# An antibody Fv against ferrous iron transport protein A

The binder covered a surface of ferrous iron transport protein A, from Gammaproteobacteria, where helices lay beside an exposed strand. Aromatic and aliphatic side chains formed the middle of this patch, flanked by basic and acidic residues. All structures and binding outcomes described here were computed predictions, and none was measured in an experiment.

Target sequence: MNPTLWSLKAGDRCEILGYDDALAEKYRIRLMEFGFHVGECVTCLQSPAFGAPKVYQVSNTIYSLDDEVATHVLVRTGSLRE

Starting Fv: VH: QVQLQESGPGLVKPSETLSLTCTVSGFSVRDDEWHWVRQAPGKGLEWLGVIFLGRIIYYNTPFTSRLTISVDTSKNQFSLKLSSVTAADTAVYYCARFSEGVIDHWGQGTLVTVSS VL: EIVLTQSPDFQSVTPKEKVTITCRASQSVGDRLHWYQQKPDQSPKLLIKHASELVSGIPSRFSGSGSGTDFTLTINSLEAEDAATYYCQQSYNPPYTFGQGTKLEIK

Structure prediction before any mutation:
Amino acid sequence: MNPTLWSLKAGDRCEILGYDDALAEKYRIRLMEFGFHVGECVTCLQSPAFGAPKVYQVSNTIYSLDDEVATHVLVRTGSLRE
Amino acid sequence: QVQLQESGPGLVKPSETLSLTCTVSGFSVRDDEWHWVRQAPGKGLEWLGVIFLGRIIYYNTPFTSRLTISVDTSKNQFSLKLSSVTAADTAVYYCARFSEGVIDHWGQGTLVTVSS
Amino acid sequence: EIVLTQSPDFQSVTPKEKVTITCRASQSVGDRLHWYQQKPDQSPKLLIKHASELVSGIPSRFSGSGSGTDFTLTINSLEAEDAATYYCQQSYNPPYTFGQGTKLEIK
Repeated sequence: MNPTLWSLKAGDRCEILGYDDALAEKYRIRLMEFGFHVGECVTCLQSPAFGAPKVYQVSNTIYSLDDEVATHVLVRTGSLRE
Repeated sequence: QVQLQESGPGLVKPSETLSLTCTVSGFSVRDDEWHWVRQAPGKGLEWLGVIFLGRIIYYNTPFTSRLTISVDTSKNQFSLKLSSVTAADTAVYYCARFSEGVIDHWGQGTLVTVSS
Repeated sequence: EIVLTQSPDFQSVTPKEKVTITCRASQSVGDRLHWYQQKPDQSPKLLIKHASELVSGIPSRFSGSGSGTDFTLTINSLEAEDAATYYCQQSYNPPYTFGQGTKLEIK
């Protein structure tokens, strides 16, 4: 199972692989309009405690996403090399 | 019918935090998009950020280090905080509803003056 | 960021004349271009959505046209109450941006 945007901690980077089927289409479409395309690089800027929304950067733009959205965005991490 | 009303202090001292709340009636803040826009006296409109479906918040780049947008669904409100303000932050602040790809409703606006 | 450039910045206009305001986008925005009217001390009011759709309750003398990068707001027979500042806005890609405004005054 692929990691998700929600699995990132502050400082982590990832590449977007896609979206799972549980995410409502309106969120997926809007995220893609915001720049969360397959292949796009995302950086987690803040990972607050207690499940609070995380802060992500896509290009030069900052977003805050909660777990009900971010757990459905599939990503590739760790593979950025050895 | 959708109505939006901005509230908060009209005067804020430099270096402090500007804090505004938008109270929404006629629709849930969990639906559609809710925007903050401001207009300095005699100037054009400047988009600050958005909260989408209560869960995704976008901050316009010039404001990312100072701006916080939040939502309180139990009070049907969304809020704006802008830290470290200067005279350049003096403006009329509007909350607005974005639906079907366009801002279709605006609050009346509230002037916030940054002055000693 | 998508820059919207309006023309003219200011125009003094005689009643009953036809007025044309243009908005040029720095890249294509499809039909996600909208027009607002703002009178002094008032909130902006939506006139035209999606380039050409007249909003319910807006007088038919207002019309919009264009797509992609070049857009036009037209007032076919200007009335005194149309003295205001007009803004275009794109909602194609964040950050959403406004044109600098076009101020119309009645001569």

Binder residues carry the prefix H: for the heavy chain or L: for the light chain, and target residues have no prefix. Numbering is sequential along each chain and follows no antibody scheme. Each step applied one or more swaps to the template, meaning the best design up to that point.

In the starting model, CDR-H2 supplied most of the interface. H:F52 and H:L53 lay against K26 and Y27, H:R55 reached D66 and E68, and H:I56 sat in the hydrophobic middle. H:I57 and H:Y59 paired backbone to backbone with the target strand. From CDR-H1, H:E33 formed a salt bridge with target R30, while the light chain touched F34 through L:P94 and hydrogen-bonded to target R30 through L:Y96.

## Step 1: H:E33D/F52Y/L53D

When H:E33D/F52Y/L53D was modeled, the complex was destabilized. The swaps shortened the acid paired with target R30, added a hydroxyl to the ring resting on K26, Y27 and R30, and replaced the leucine beside K26 and Y27 with a carboxylate. The variant could not be placed reliably, so its contacts were unknown. Added polarity at a packing surface may have been costly, but no single swap could be blamed. The starting design remained the template.

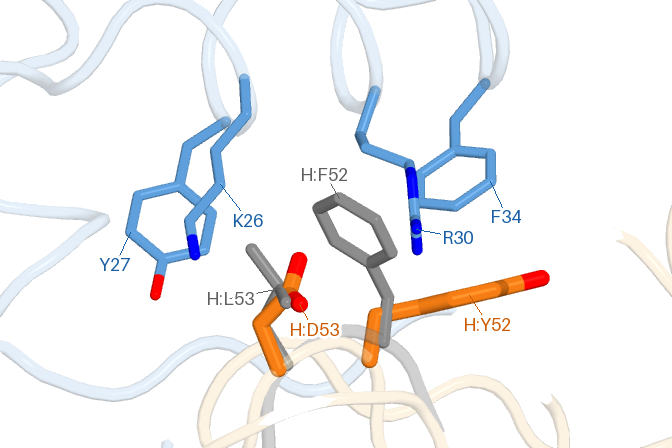
H:F52Y and H:L53D near K26, Y27, R30 and F34, with old side chains in gray, new ones in orange and target residues in blue. The close-ups each come from a single predicted structure, whose polar contacts are dashed; the text follows the consensus of the predictions, so the two can differ.

## Step 2: H:R55E

Following H:R55E, the binder was predicted to bind more weakly. The CDR-H2 arginine had lain along Y27 and V69 and formed salt bridges with D66 and E68. No dependable binding geometry emerged for the glutamate, which was probably repelled by those same acids. The arginine was kept.

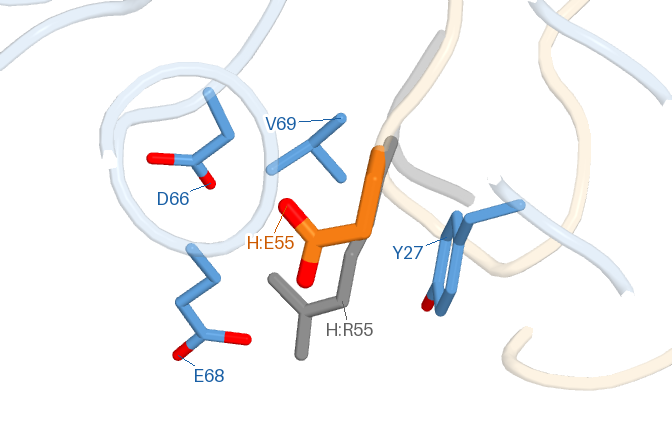
H:R55E with target Y27, D66, E68 and V69.

## Step 3: H:I57E

Engineered into the template, H:I57E loosened predicted binding. The isoleucine had rested against S64 while their backbones shared a hydrogen bond, and the variant's position on the target was uncertain. Glutamate can make the same backbone bond, so the likelier cost was its charge or its weaker preference for a strand conformation. The swap was dropped.

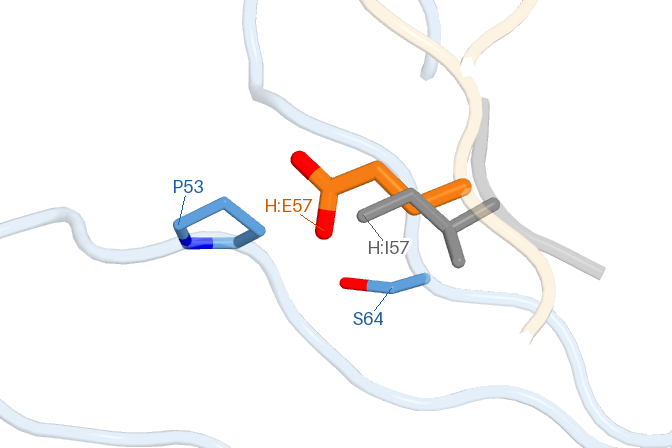
H:I57E beside target P53 and S64.

## Step 4: H:L53Y

The binder received H:L53Y, and the computed outcome for binding was an improvement. Tyrosine kept the leucine's contacts with K26 and Y27, and a backbone hydrogen bond to Y27 appeared. Farther along CDR-H2, H:R55 gained a backbone-to-backbone bond with D66, and H:Y59 came against S64. The gain may therefore have reflected a reseating of the loop as much as the ring itself. This variant became the template.

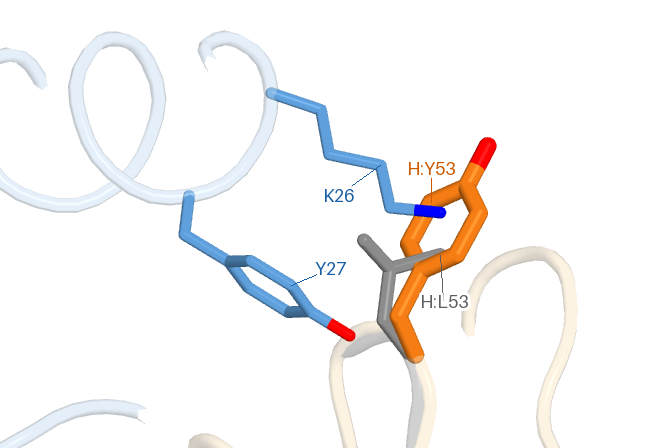
H:L53Y against target K26 and Y27.

## Step 5: H:E33D/Y53L/I57L

The H:E33D/Y53L/I57L variant outperformed the template in predicted binding. H:D33 held the salt bridge to target R30 with a shorter side chain. The restored H:L53 retained the backbone hydrogen bond to Y27 and touched R30 as well as K26 and Y27. H:L57 preserved the pairing with S64 and extended its packing to target P53.

Nearby, CDR-H1 engaged K26 through a backbone hydrogen bond from H:R30 and a salt bridge from H:D31. H:F52 moved from Y27 and R30 onto F34, and H:R55 lost its backbone bond with D66. The shorter acid may have drawn CDR-H1 closer while H:L57 added hydrophobic contact, but their effects were not separated. All three swaps were carried into the new template.

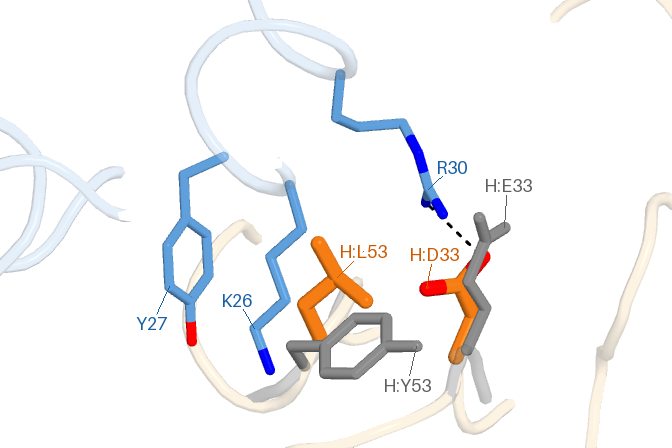
H:Y53L and H:E33D with target K26, Y27 and R30.

## Step 6: H:D33E/I56P/L57P

Computed against the template, H:D33E/I56P/L57P was strongly negative for binding. H:D33 had paired with target R30, H:I56 had nestled among L31, F34, Y63 and L65, and H:L57 had bonded to the S64 backbone. The variant gave no trustworthy complex. Proline lacks an amide hydrogen and restricts the backbone, so consecutive prolines plausibly disrupted both the strand pairing and the adjacent packing, although no swap was isolated. The template stayed as it was.

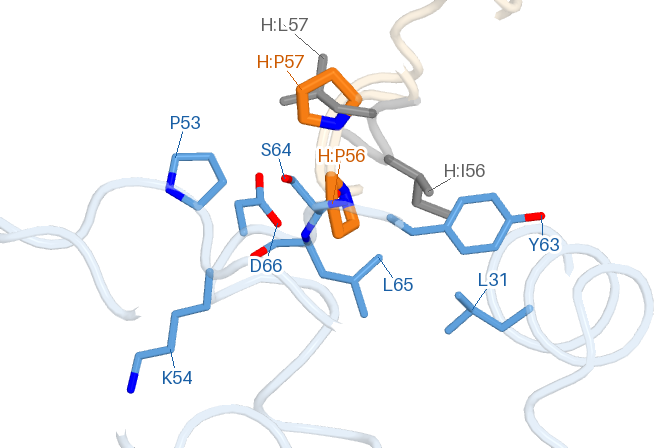
H:I56P and H:L57P laid onto the template's pose, near target L31, P53, Y63, S64 and L65.

## Step 7: H:Y58M

When H:Y58M was modeled, the stability of the complex was essentially unaffected. The CDR-H2 tyrosine had spread across T61, I62 and Y63 on the strand, whereas methionine reached only Y63. The ring's wider coverage apparently added little. With no gain from the swap, tyrosine was retained.

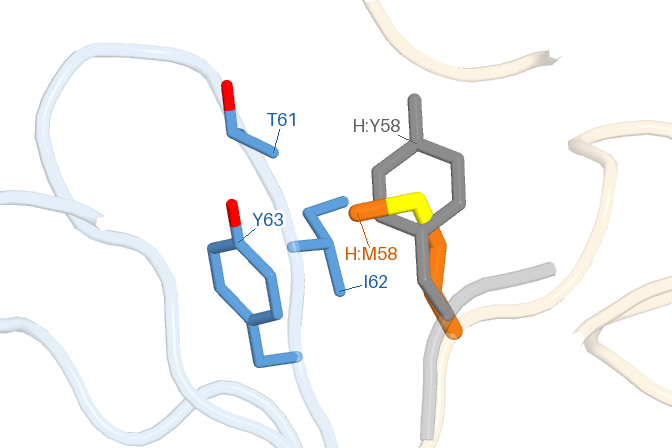
H:Y58M along target T61, I62 and Y63.

## Step 8: H:D31N

Following H:D31N, the binder was expected to bind about as strongly as before. The CDR-H1 aspartate had formed a salt bridge with K26, and the neutral asparagine only grazed that lysine. This suggested that the charge pair contributed little, as is common where water competes for both partners. The template kept H:D31.

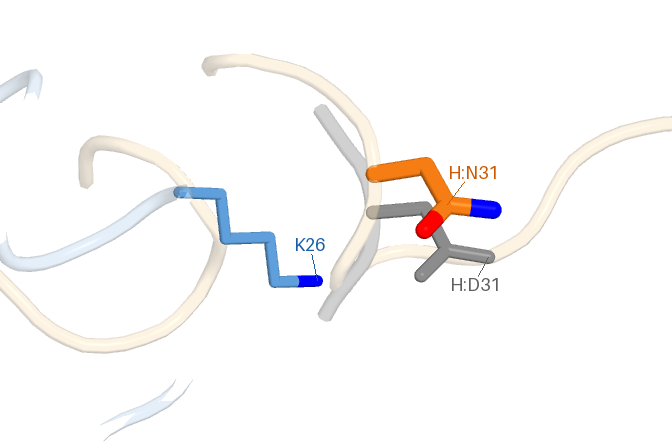
H:D31N beside target K26.

## Step 9: H:F52V

Introduced into the template, H:F52V loosened predicted binding severely. Phenylalanine had leaned on F34. Valine still touched F34 and also met target R30, but H:R30 lost its backbone hydrogen bond to K26. A small branched side chain probably could not replace the aromatic contact, or the bulk that supported the neighboring loop. The swap was not carried forward.

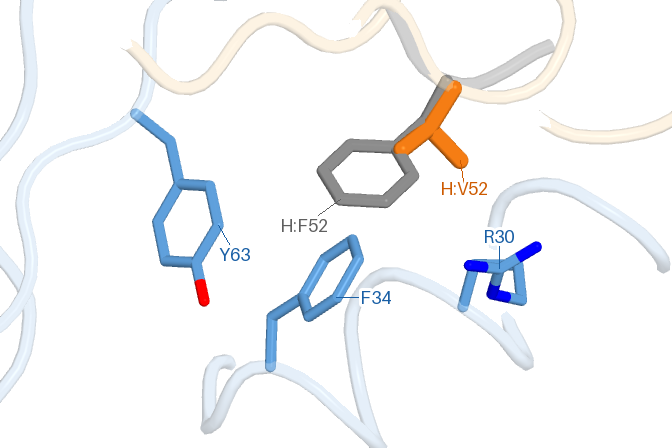
H:F52V among target R30, F34 and Y63.

## Step 10: H:L53Y/R55H/I56D

The swaps H:L53Y/R55H/I56D were made together, and the result was a steep decline in predicted binding. They replaced the leucine lying on the helix at Y27, the arginine paired with D66, and the isoleucine in the hydrophobic middle. No reliable arrangement was obtained for the new residues. Burying an aspartate among L31, F34 and L65 would be costly, and histidine lacks arginine's reach and steady charge, but any of the three could have contributed. None was kept.

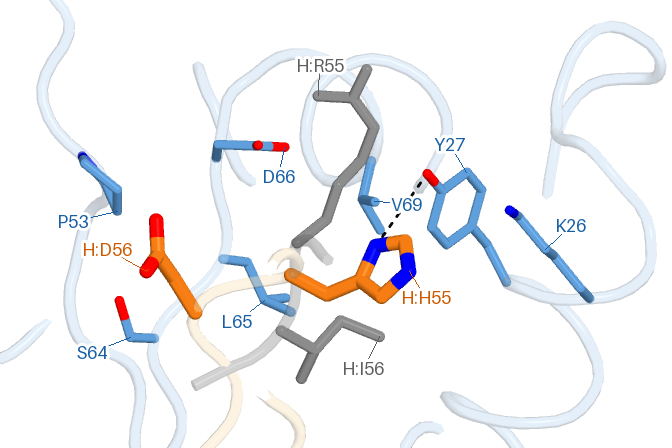
H:R55H and H:I56D near target Y27, S64, L65, D66 and V69.

## Step 11: H:R30K

The H:R30K variant underperformed the template in modeled binding. Lysine preserved both the positive charge at this CDR-H1 position and the backbone hydrogen bond to K26. The visible loss lay elsewhere, in the hydrogen bond from H:R55 to Y27. The local contacts did not explain the result, and the effect may have been indirect. H:R30 was retained.

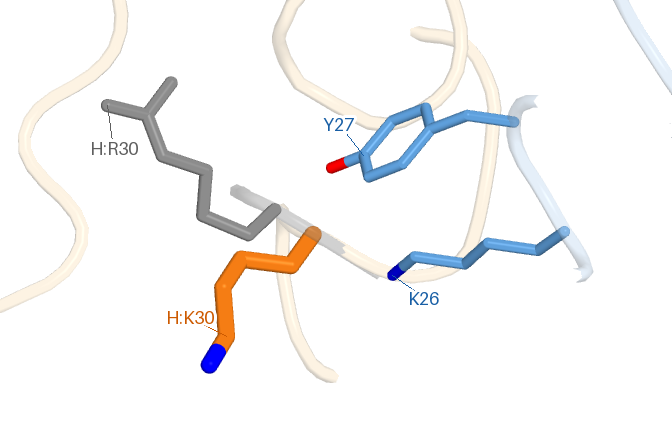
H:R30K with target K26 and Y27.

## Step 12: H:R55N

Compared with the template, H:R55N was computed to be sharply negative for binding. Arginine had contacted Y27, E68 and V69, with a hydrogen bond to Y27 and a salt bridge to D66. Asparagine still touched Y27 and V69 and hydrogen-bonded to E68, while H:R30 gained a salt bridge with E68. These new interactions apparently did not make up for a long, positive side chain linking Y27 and D66. The template was unchanged.

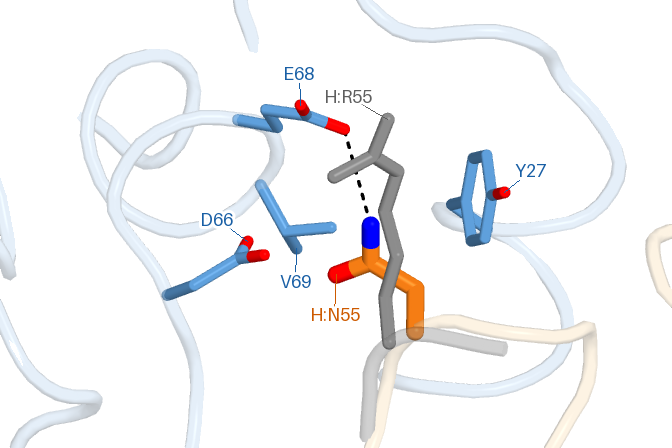
H:R55N facing target Y27, D66, E68 and V69.

## Step 13: H:D31E

When H:D31E was modeled, the complex was about as stable as before. Glutamate maintained the salt bridge to K26 despite its extra length. Together with the asparagine variant, this indicated a position tolerant of modest changes in reach or charge. Aspartate stayed in the template.

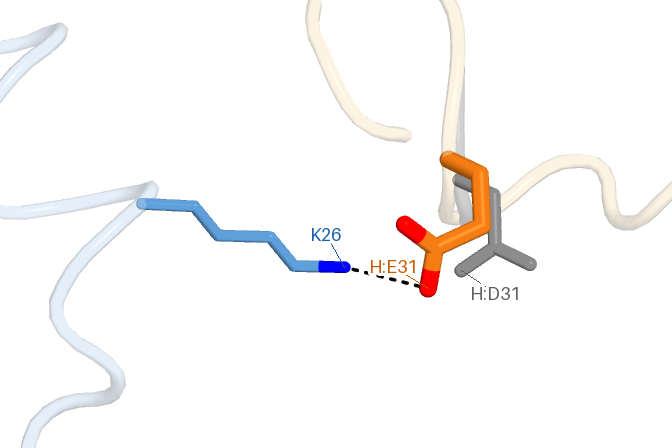
H:D31E beside target K26.

## Step 14: H:L53P

Following H:L53P, the binder was predicted to bind far more weakly. Leucine had covered K26, Y27 and R30, with a backbone hydrogen bond to Y27, and the proline variant could not be positioned with any certainty. Proline may have distorted the CDR-H2 turn as well as removing the leucine's packing. The swap was discarded.

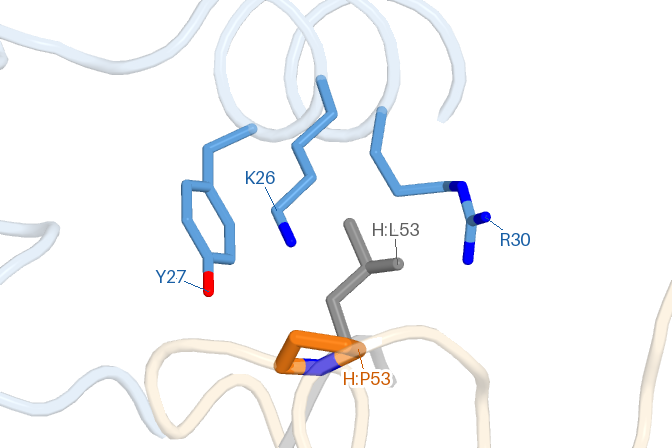
H:L53P laid onto the template's pose, with target K26, Y27 and R30.

## Step 15: H:L53Y

Built into this template, H:L53Y greatly loosened predicted binding. The leucine had fitted against K26, Y27 and R30, and no credible placement was found with tyrosine. The same swap had helped in step 4, when the binder carried H:E33 and H:I57. With H:D33 and H:L57, the rearranged loops may have left too little room for the ring, although no contacts were available to confirm this. Leucine was kept.

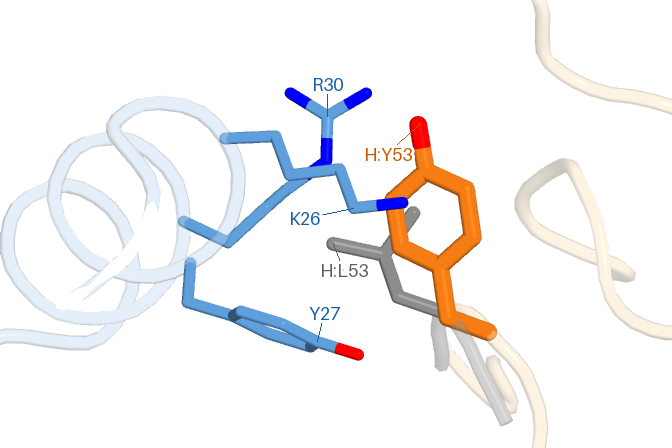
H:L53Y with target K26, Y27 and R30.

## The highest-ranked design: H:E33D/I57L

The best design overall came from step 5 and differed from the start only by H:E33D/I57L. It ranked far above the start in predicted binding, and its interface was modeled with moderate confidence.

Final Fv: VH: QVQLQESGPGLVKPSETLSLTCTVSGFSVRDDDWHWVRQAPGKGLEWLGVIFLGRILYYNTPFTSRLTISVDTSKNQFSLKLSSVTAADTAVYYCARFSEGVIDHWGQGTLVTVSS VL: EIVLTQSPDFQSVTPKEKVTITCRASQSVGDRLHWYQQKPDQSPKLLIKHASELVSGIPSRFSGSGSGTDFTLTINSLEAEDAATYYCQQSYNPPYTFGQGTKLEIK

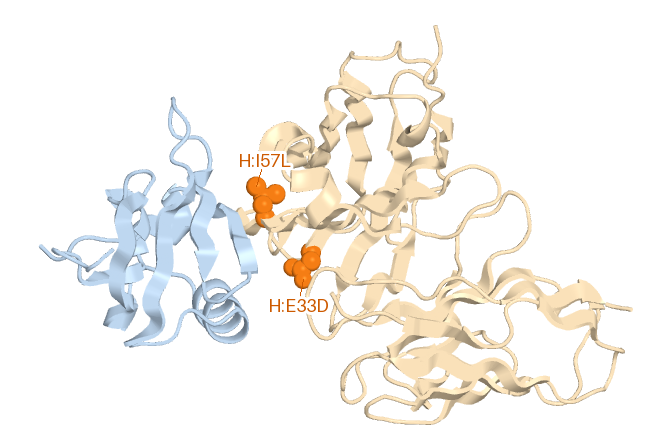
The whole final complex, with the target in pale blue, the binder in pale orange and the H:E33D/I57L side chains as orange spheres.

## What the target wanted from a binder

The predictions favored an interface carried by CDR-H2 and supported by CDR-H1. On the helical side, they favored an aromatic H:F52 against F34 and a long, positive H:R55 spanning Y27 and D66, with large losses when valine and asparagine took their respective places. H:R30 was preferred over lysine. The best combination placed a short acid, H:D33, at target R30 and a hydrophobic H:L57 at P53 and S64, though neither swap was assessed alone. In that setting H:L53 suited the helix, while tyrosine helped only in the starting background.

The favored designs also kept a hydrophobic H:I56 in the central patch, a preference supported only by its contacts and by combined swaps. There was more latitude at H:D31, which accepted asparagine or glutamate, and at H:Y58, which accepted methionine. The predictions disfavored every variant that put an acid or a proline into CDR-H2, and they argued for rechecking a helpful swap whenever the residues around it changed.